The target was a polyketide cyclase / dehydrase and lipid transport protein from Actinomycetes.

Target sequence: MPTLLETTMPVYHFSERHSRVLSAEPSLVWDALTGLTLDQLTIAKPLVILRHLGRRDTVTSRPLFTDGPITIIEVQAPRYALGASIARPWQRTPSRVEVSSLEEFAAFDEPGWVKYLTDFHLRGRATGAVLSTETRGYSTDRLTRRKFALYWTAIHAGSAIIRRDMLATVDRISRREQGWRPTPARADSLM

Starting minibinder: LEDFTEESAEEYARGLAPRLRALKKSSDEDLQGIYEIAKDVLLVLFKIFAKGDDEERLERILD

The two are predicted to dock like this:
């Protein structure tokens, strides 16, 4: 069954996917994900701080889901979250279009913009979980697509580091929250 | 990126250098913004994965 991201943006100009197998129970993973703050990131925090130099110090302690770069517009707890943004990300103070619904997002076609969707999809396993994230982007005209391609070429390694740091941090936090409980799969296979 | 190293960061910067030099010379504000963001990202990658004189090394690569 296709995700809401795939249904909303079947045609795209770029995509990025990351996934991680996590050992904690899905509920702990979901809590770690939805409560994740910029302050909790190990590797990616300097990337964000350097780019925004002192402008976000008080915001870094709030959950990214409530005060992050992409507005979460759909939540199907505890399994799925979808964020949407319409912006020109290469501008120092990025221009943004307010988006209040997925219908409004899907209908937007004014030239000069990049439309983004980012989702987080949590799947439970016999033990632990798989957490994945996908971002798709679509540029509303040809010039914007070319500018975005240059932008993406310049920053895609940083984006991948940020995404992987997010997943690794969720793994670390959720394992810590579960760590006072034994993990029976390793110690005994009689599950 | 689990294997991203000092050598990887430098190689990544060298691969981008021709495009970044072209962006640096542009009068278009959007392209200048892309250059500045790319430079910031590269500097942070050097600080994370490379050692010492990272800013000076980056400037040499981009010149």
């Amino acid at each position: 069954m296709p995700t809401l991201l795939e249904t909303t943006m079947p045609v795209y100009h770029f995509s990025e996917r990351h996934s991680r197998v996590l050992s904690a129970e899905p509920s702990l993973v979901w809590d770690a994900l939805t409560g994740l703050t910029l302050d909790q990131l190990t590797i990616a925090k300097p990337l964000v701080i350097l780019r925004h130099l002192g402008r976000r110090d008080t915001v870094t302690s709030r959950p990214l889901f409530t005060d992050g770069p992409i507005t979460i517009i759909e939540v199907q707890a505890p399994r799925y979250a979808l964020g949407a943004s319409i912006a020109r990300p290469w501008q120092r103070t990025p221009s943004r279009v307010e988006v209040s619904s997925l219908e409004e997002f899907a209908a937007f076609d004014e030239p000069g913009w990049v439309k983004y969707l980012t989702d987080f999809h949590l799947r439970g396993r016999a033990t632990g979980a798989v957490l994945s994230t996908e971002t798709r982007g679509y540029s509303t005209d040809r010039l914007t697509r070319r500018k975005f391609a240059l932008y993406w070429t310049a920053i895609h390694a940083g984006s991948a580091i940020i995404r992987r740091d997010m997943l690794a941090t969720v793994d670390r936090i959720s394992r810590r929250e579960q760590g006072w409980r034994p993990t029976p799969a390793r110690a005994d296979s009689l599950m | 990126l689990e294997d991203f190293t000092e050598e990887s960061a430098e190689e990544y910067a060298r691969g981008l250098a021709p495009r970044l030099r072209a962006l640096k010379k542009s009068s278009d504000e959007d392209l200048q913004g892309i250059y500045e963001i790319a430079k910031d990202v590269l500097l942070v990658l050097f600080k994370i994965f490379a050692k010492g004189d990272d800013e000076e090394r980056l400037e040499r690569i981009l010149d």

The structures and binding effects described here, however plausible, were computed rather than measured.

The first variant put glutamine in place of the binder's Leu16 and isoleucine in place of Ala38. Leu16, in helix 1, had rested against target Thr153 and Ala154, while Ala38, in helix 2, only grazed Ala154. Engineered into the starting design, the pair loosened predicted binding and was dropped. Both new residues touched Ala154, but positions 16 and 19 lost contact with Thr153, and binder Tyr12 lost its hydrogen bond to the backbone of target Ala157. Added polarity at 16 or bulk at 38 may have unsettled helix 1.

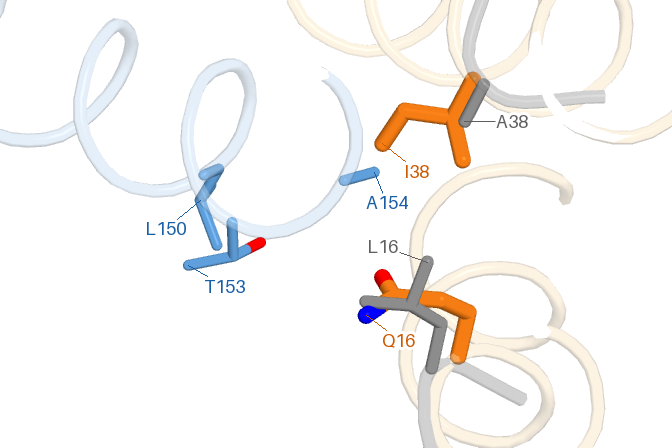
Glutamine in place of Leu16 and isoleucine in place of Ala38, with old side chains gray, new ones orange, and target Leu150, Thr153 and Ala154 blue. In every panel, a dashed line is a polar contact in that particular model; the text counts only contacts that most of the models share.

Glutamine was next tried in place of both Ile34 and Ile37. These helix 2 residues had packed against target Trp90 and Tyr151, with Ile34 also reaching Lys147 and Leu150. When the pair was modeled, the complex was severely destabilized, and the starting design stayed the running best. The binder could not be placed reliably, leaving its contacts unknown. Two flexible amides were probably a poor match for this largely aromatic patch.

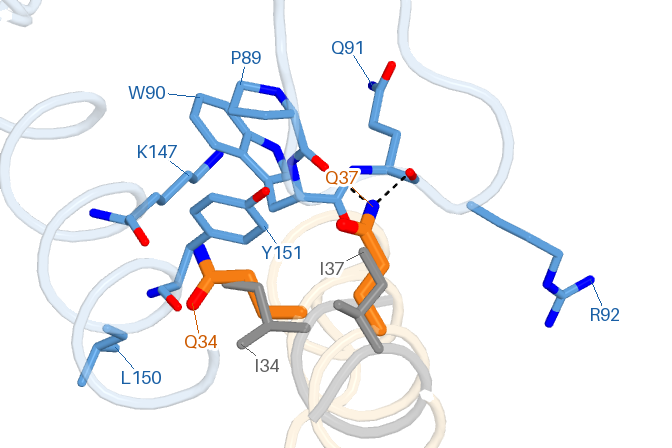
Glutamine in place of Ile34 and Ile37, with target Trp90, Lys147, Leu150 and Tyr151.

Asparagine went in place of Gly33, a helix 2 residue that had scarcely met target Trp90. Following this substitution, predicted binding was enhanced, and the variant became the running best. Asn33 formed a hydrogen bond to the backbone of Trp90, although binder Leu16 lost contact with target Ala154. Loops often leave backbone groups available for pairing, and the amide likely helped by reaching one that glycine could not.

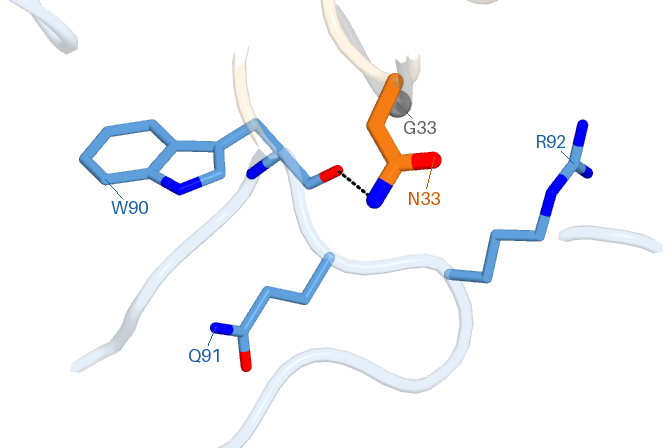
Asparagine in place of Gly33, beside target Trp90, Gln91 and Arg92.

Further along helix 2, glutamate was tried in place of Asp40, which had leaned on target Leu50. Introducing it was predicted to leave binding essentially intact, and Asp40 was retained. Glu40 still touched Leu50, and binder Ile37 gained a contact with target Arg51. An extra methylene with the same charge apparently mattered little here.

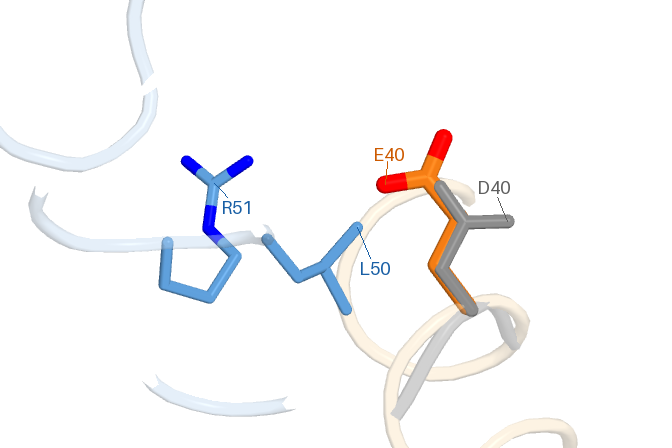
Glutamate in place of Asp40, with target Leu50 and Arg51.

In the binder's N-terminal loop, leucine went in place of Phe4, which had only brushed target Ile161. Swapped into the running best, it did not appreciably alter computed binding and was not carried forward. Leu4 made the same marginal contact, suggesting that neither hydrophobic side chain contributed much in this design.

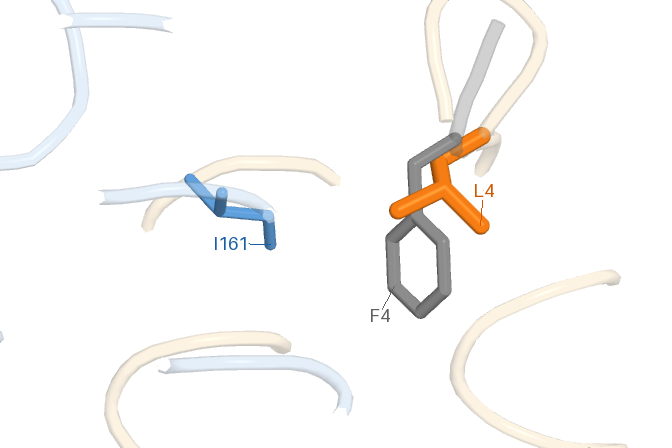
Leucine in place of Phe4, near target Ile161.

The next variant combined methionine in place of Arg19 with glycine in place of Ala38. Arg19, in helix 1, had touched target Thr153, and Ala38 by now sat against target Ala154. Built into the running best, the substitutions tightened predicted binding, and both were kept. Met19 spread across target Leu150, Thr153 and Ala154, while Gly38 hardly reached Ala154. A flexible, uncharged chain plausibly suited this mostly nonpolar helix face, and glycine may have made room, but their contributions were not separated.

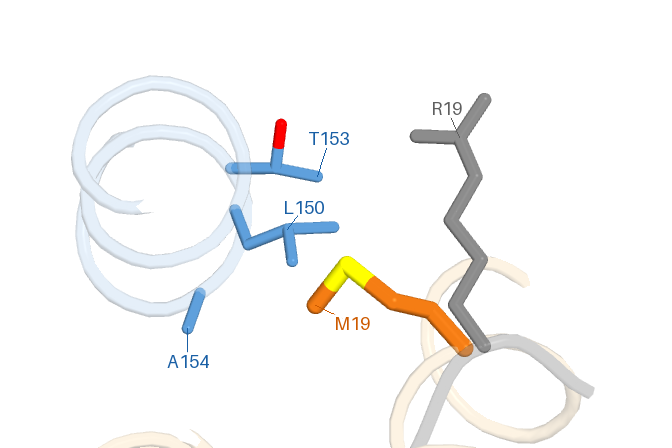
Methionine in place of Arg19, with target Leu150, Thr153 and Ala154.

Threonine was then tried in place of Ile34, which had contacted target Trp90, Lys147, Leu150 and Tyr151. When this was modeled, the stability of the complex was about the same, and Ile34 stayed. Thr34 kept only the Tyr151 contact, and binder Tyr12 lost its hydrogen bond to the backbone of target Thr153. These losses did not explain the neutral result, though threonine's compact, beta-branched shape may have been an adequate stand-in for isoleucine.

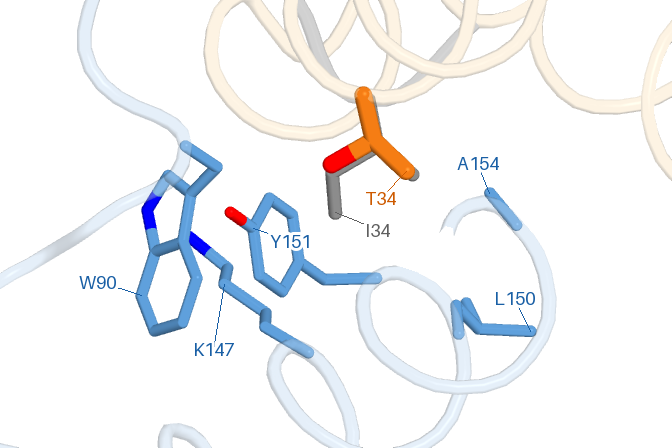
Threonine in place of Ile34, with target Trp90, Lys147, Leu150 and Tyr151.

Valine in place of Tyr12 was paired with isoleucine in place of Leu45. From helix 1, Tyr12 had hydrogen-bonded to the target backbone at Thr153 and Ala157 and lain against Ala157; from helix 2, Leu45 had touched target Leu47. Following these substitutions, computed binding was enhanced, and the variant became the running best. Val12 kept the Ala157 contact without the hydrogen bonds, Ile45 switched to target Ala157 and Ile161, and binder Leu1 gained target Ile43 and Asp165. The new packing seemed to outweigh the lost bonds, although neither substitution could be credited alone.

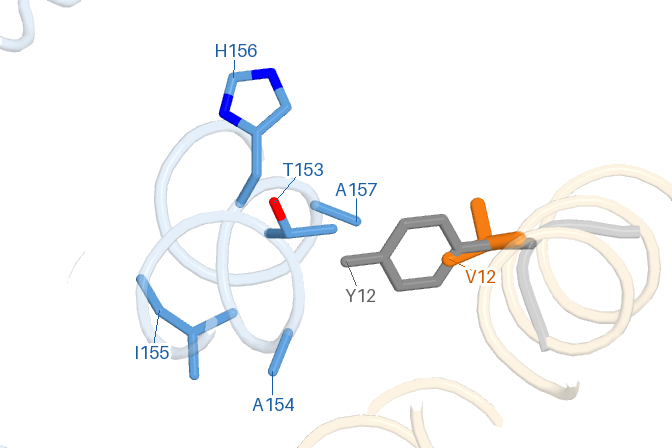
Valine in place of Tyr12, alongside target residues Thr153 to Ala157.

Glutamine went in place of Asp28, a binder loop residue that had formed a salt bridge with target Lys147. Introducing it was predicted to lower binding sharply, so Asp28 remained. Gln28 found no lasting partner, and the binder shifted. Its Ile45 gained target Leu47, but its Leu1 lost target Ile43, Ile161 and Arg164. A neutral amide could not replace the charge pair, which probably helped position the whole binder.

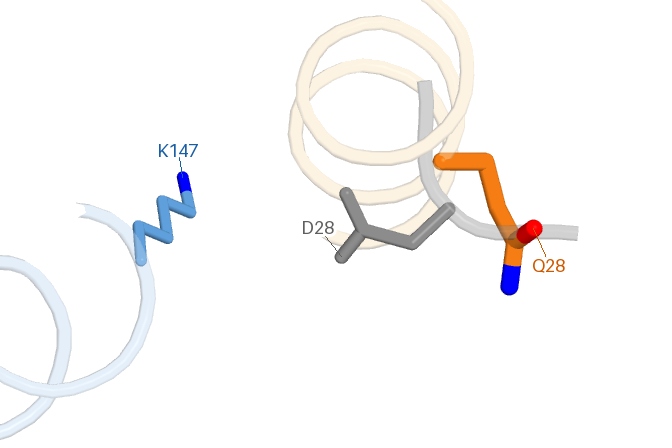
Glutamine in place of Asp28, with target Lys147.

Another variant carried tryptophan in place of Ile34 and methionine in place of Ile37. Both isoleucines had lain against target Trp90 and Tyr151, and Ile34 against Lys147 and Leu150 as well. Swapped into the running best, the pair greatly impaired predicted binding and was discarded. No trustworthy arrangement of the complex emerged. Hydrophobicity alone appeared insufficient here, perhaps because the indole was too large or the branched shapes were missed.

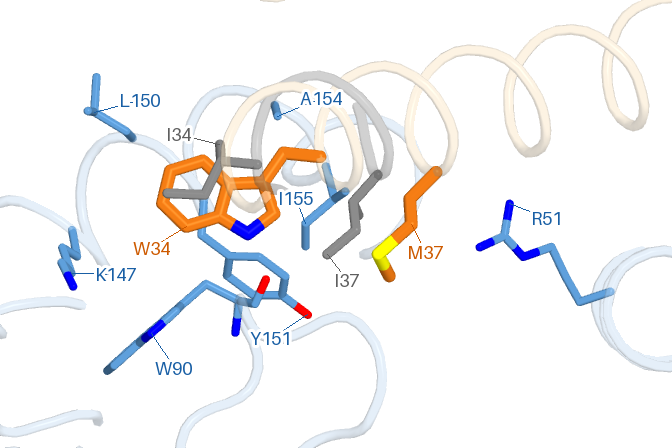
Tryptophan in place of Ile34 and methionine in place of Ile37, with target residues including Trp90, Leu150 and Tyr151.

Methionine in place of Phe4 came together with arginine in place of Leu16. In the running best, Phe4 had settled against target Ile161, and Leu16 covered target Thr153 and Ala154. Engineered into that design, the substitutions loosened modeled binding considerably, and neither was kept. Met4 only skimmed Ile161, Arg16 traded packing for a hydrogen bond to the Thr153 backbone, and binder Val12 lost target Ala157. A charge on this mostly nonpolar face was a likely cost, though the change at position 4 may have added to it.

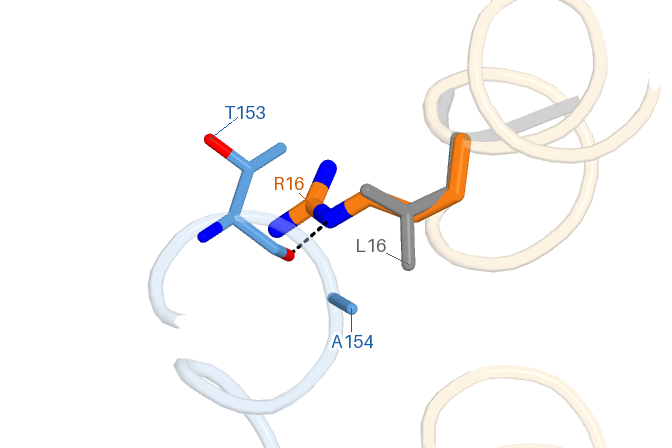
Arginine in place of Leu16, with target Thr153 and Ala154.

Early in helix 2, glutamate was tried in place of Asp30, which had hydrogen-bonded to target Trp90, formed a salt bridge with target Lys147 and packed against both. When it was modeled, the stability of the complex was largely unaffected, and Asp30 stayed. Glu30 preserved all these interactions and added a hydrogen bond to target Gln91, whose backbone also bonded to binder Asn33. Either acid seemed to serve, and the extra bonds may have merely replaced bonds to water.

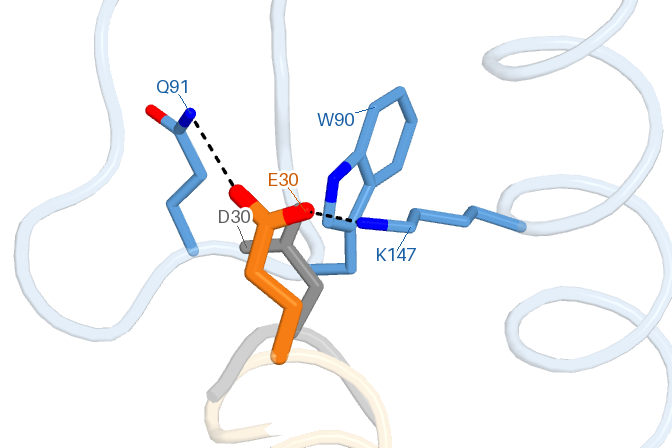
Glutamate in place of Asp30, with target Trp90, Gln91 and Lys147.

Glutamate in place of Asn33 was combined with phenylalanine in place of Ile34. Asn33 had bonded to the backbone of target Trp90, and Ile34 had sat among target Trp90, Lys147, Leu150 and Tyr151. Following the substitutions, predicted binding was greatly reduced, and the running best stood. The binder's position was too uncertain for contacts to be assigned. A ring at 34 may have crowded the site, as suspected for tryptophan, but the change at 33 could also have been responsible.

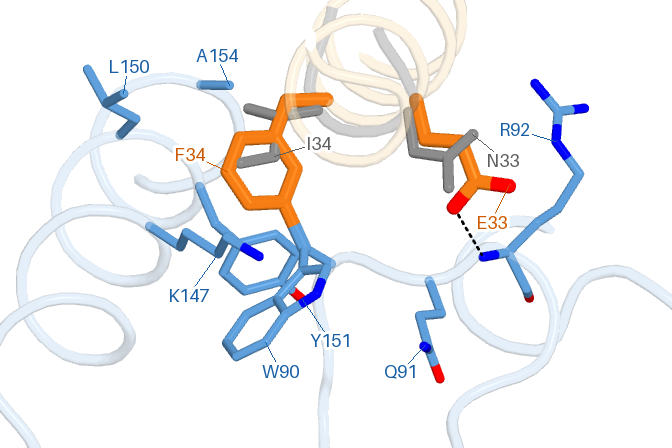
Glutamate in place of Asn33 and phenylalanine in place of Ile34, with target residues including Trp90, Lys147 and Tyr151.

Alanine went in place of Val44, which had reached from helix 2 to target Pro46 and Leu47. Introducing it left expected binding roughly intact, and Val44 was retained. Ala44 touched only Leu47, so the contact with Pro46 at this position was apparently dispensable.

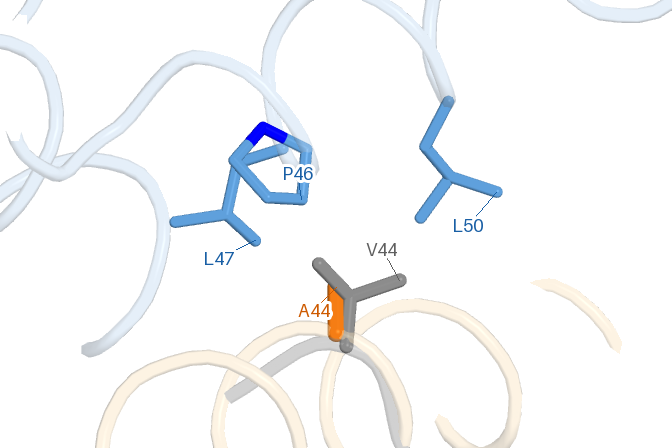
Alanine in place of Val44, with target Pro46, Leu47 and Leu50.

Leucine in place of Met19 was tried with tryptophan in place of Ile45. Met19 had spanned target Leu150, Thr153 and Ala154, and Ile45 had met target Ala157 and Ile161. Swapped into the running best, the pair impaired computed binding and was dropped. Leu19 reached only Thr153, while Trp45 kept both partners. Binder Asp3 gained a salt bridge to target Arg164, and binder Phe4 gained target Ala160 and Arg164, but the binder's Leu1 and Val12 lost Ile161 and Ala157, respectively. Shorter reach at 19, bulk at 45, or both may have outweighed the gains.

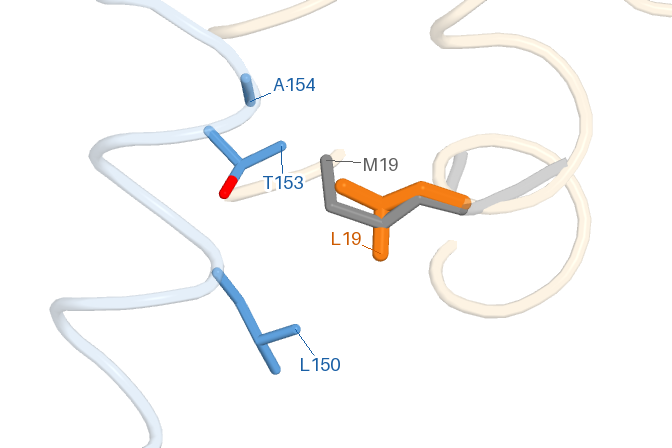
Leucine in place of Met19, with target Leu150, Thr153 and Ala154.

Leucine was also tried in place of Asp30, the hydrogen-bond partner of target Trp90 and a salt-bridge partner of target Lys147. Engineered into the running best, it loosened predicted binding markedly and was not kept. Leu30 still touched both residues but made neither polar interaction. Binder Asp28 lost its own salt bridge too, and the binder's Leu16 and Met19 lost target Ala154 and Leu150, respectively. Since glutamate had been tolerated, the carboxylate was probably what mattered.

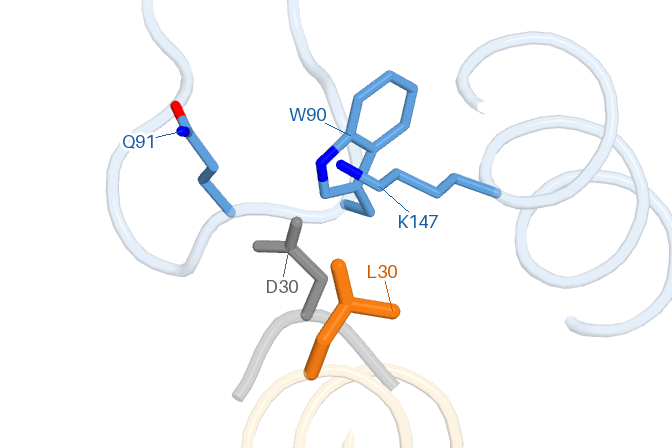
Leucine in place of Asp30, with target Trp90, Gln91 and Lys147.

Alanine in place of Leu1 was paired with glutamine in place of Asp28. At the binder's N terminus, Leu1 had nestled among target Ile43, Ile161, Arg164 and Asp165, while Asp28 had paired with target Lys147. When this variant was modeled, the complex was strongly destabilized, and the running best was unchanged. Neither new residue held a consistent contact, and the binder moved, its Phe4, Val12 and Leu16 each losing packing. Binder Arg57 met target Ile43, and binder Arg60 made a backbone hydrogen bond with target Arg20 but lay near the like charge of target Arg172. Gln28 alone had caused a large predicted loss, so the role of Ala1 remained unclear.

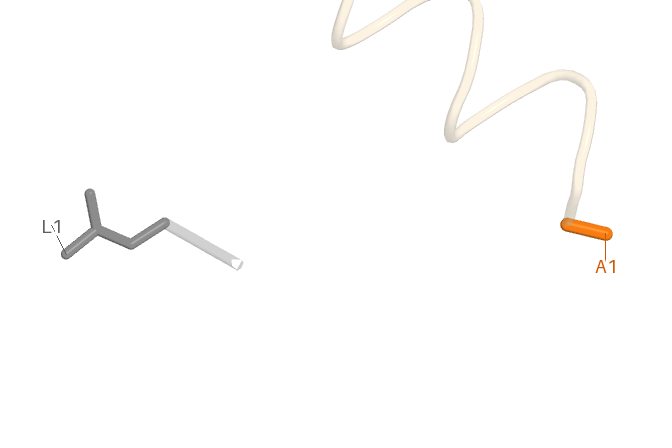
Alanine in place of Leu1, with the old binder laid onto the new pose and no target residue near enough to draw.

The best design overall carried valine in place of Tyr12, methionine in place of Arg19, asparagine in place of Gly33, glycine in place of Ala38 and isoleucine in place of Leu45. It was predicted to bind far better than the start, with a confidently modeled interface.

Best design: LEDFTEESAEEVARGLAPMLRALKKSSDEDLQNIYEIGKDVLLVIFKIFAKGDDEERLERILD

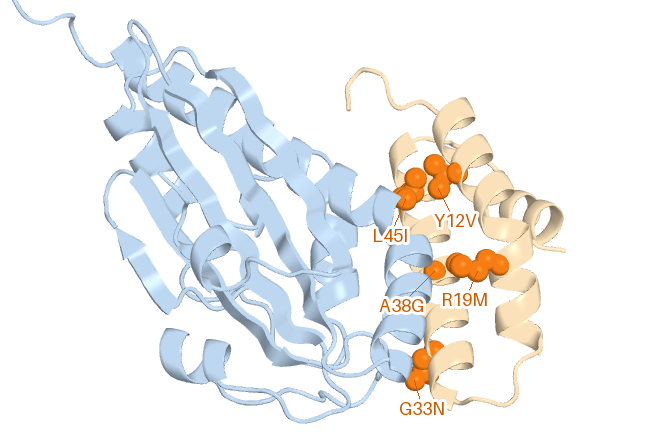
The whole final complex, with the target pale blue, the binder pale orange and the side chains that differ from the start as orange spheres.

The predictions favored a binder with an acidic anchor at target Lys147, supplied by Asp28 and by aspartate or glutamate at position 30. Nearby, they favored asparagine at 33 to bond with the backbone of target Trp90, and isoleucines at 34 and 37 against target Trp90 and Tyr151, with threonine tolerated at 34. Along the target helix from Leu150 to Asp165, they favored nonpolar side chains: the binder's Leu1, Phe4, Val12, Leu16, Met19 and Ile45, with a small residue at 38. The evidence for that group came mostly from paired substitutions. Binder Val41, Ile48 and Phe49 extended the hydrophobic surface but were never varied, while positions 40 and 44 accepted conservative changes.

The clearest thing to avoid, by these predictions, was removing the negative charge at 28 or 30. Also disfavored, though only ever tried in pairs, were glutamines at 34 and 37, aromatic rings at 34, polar or charged residues at 16, and leucine at 19 together with tryptophan at 45.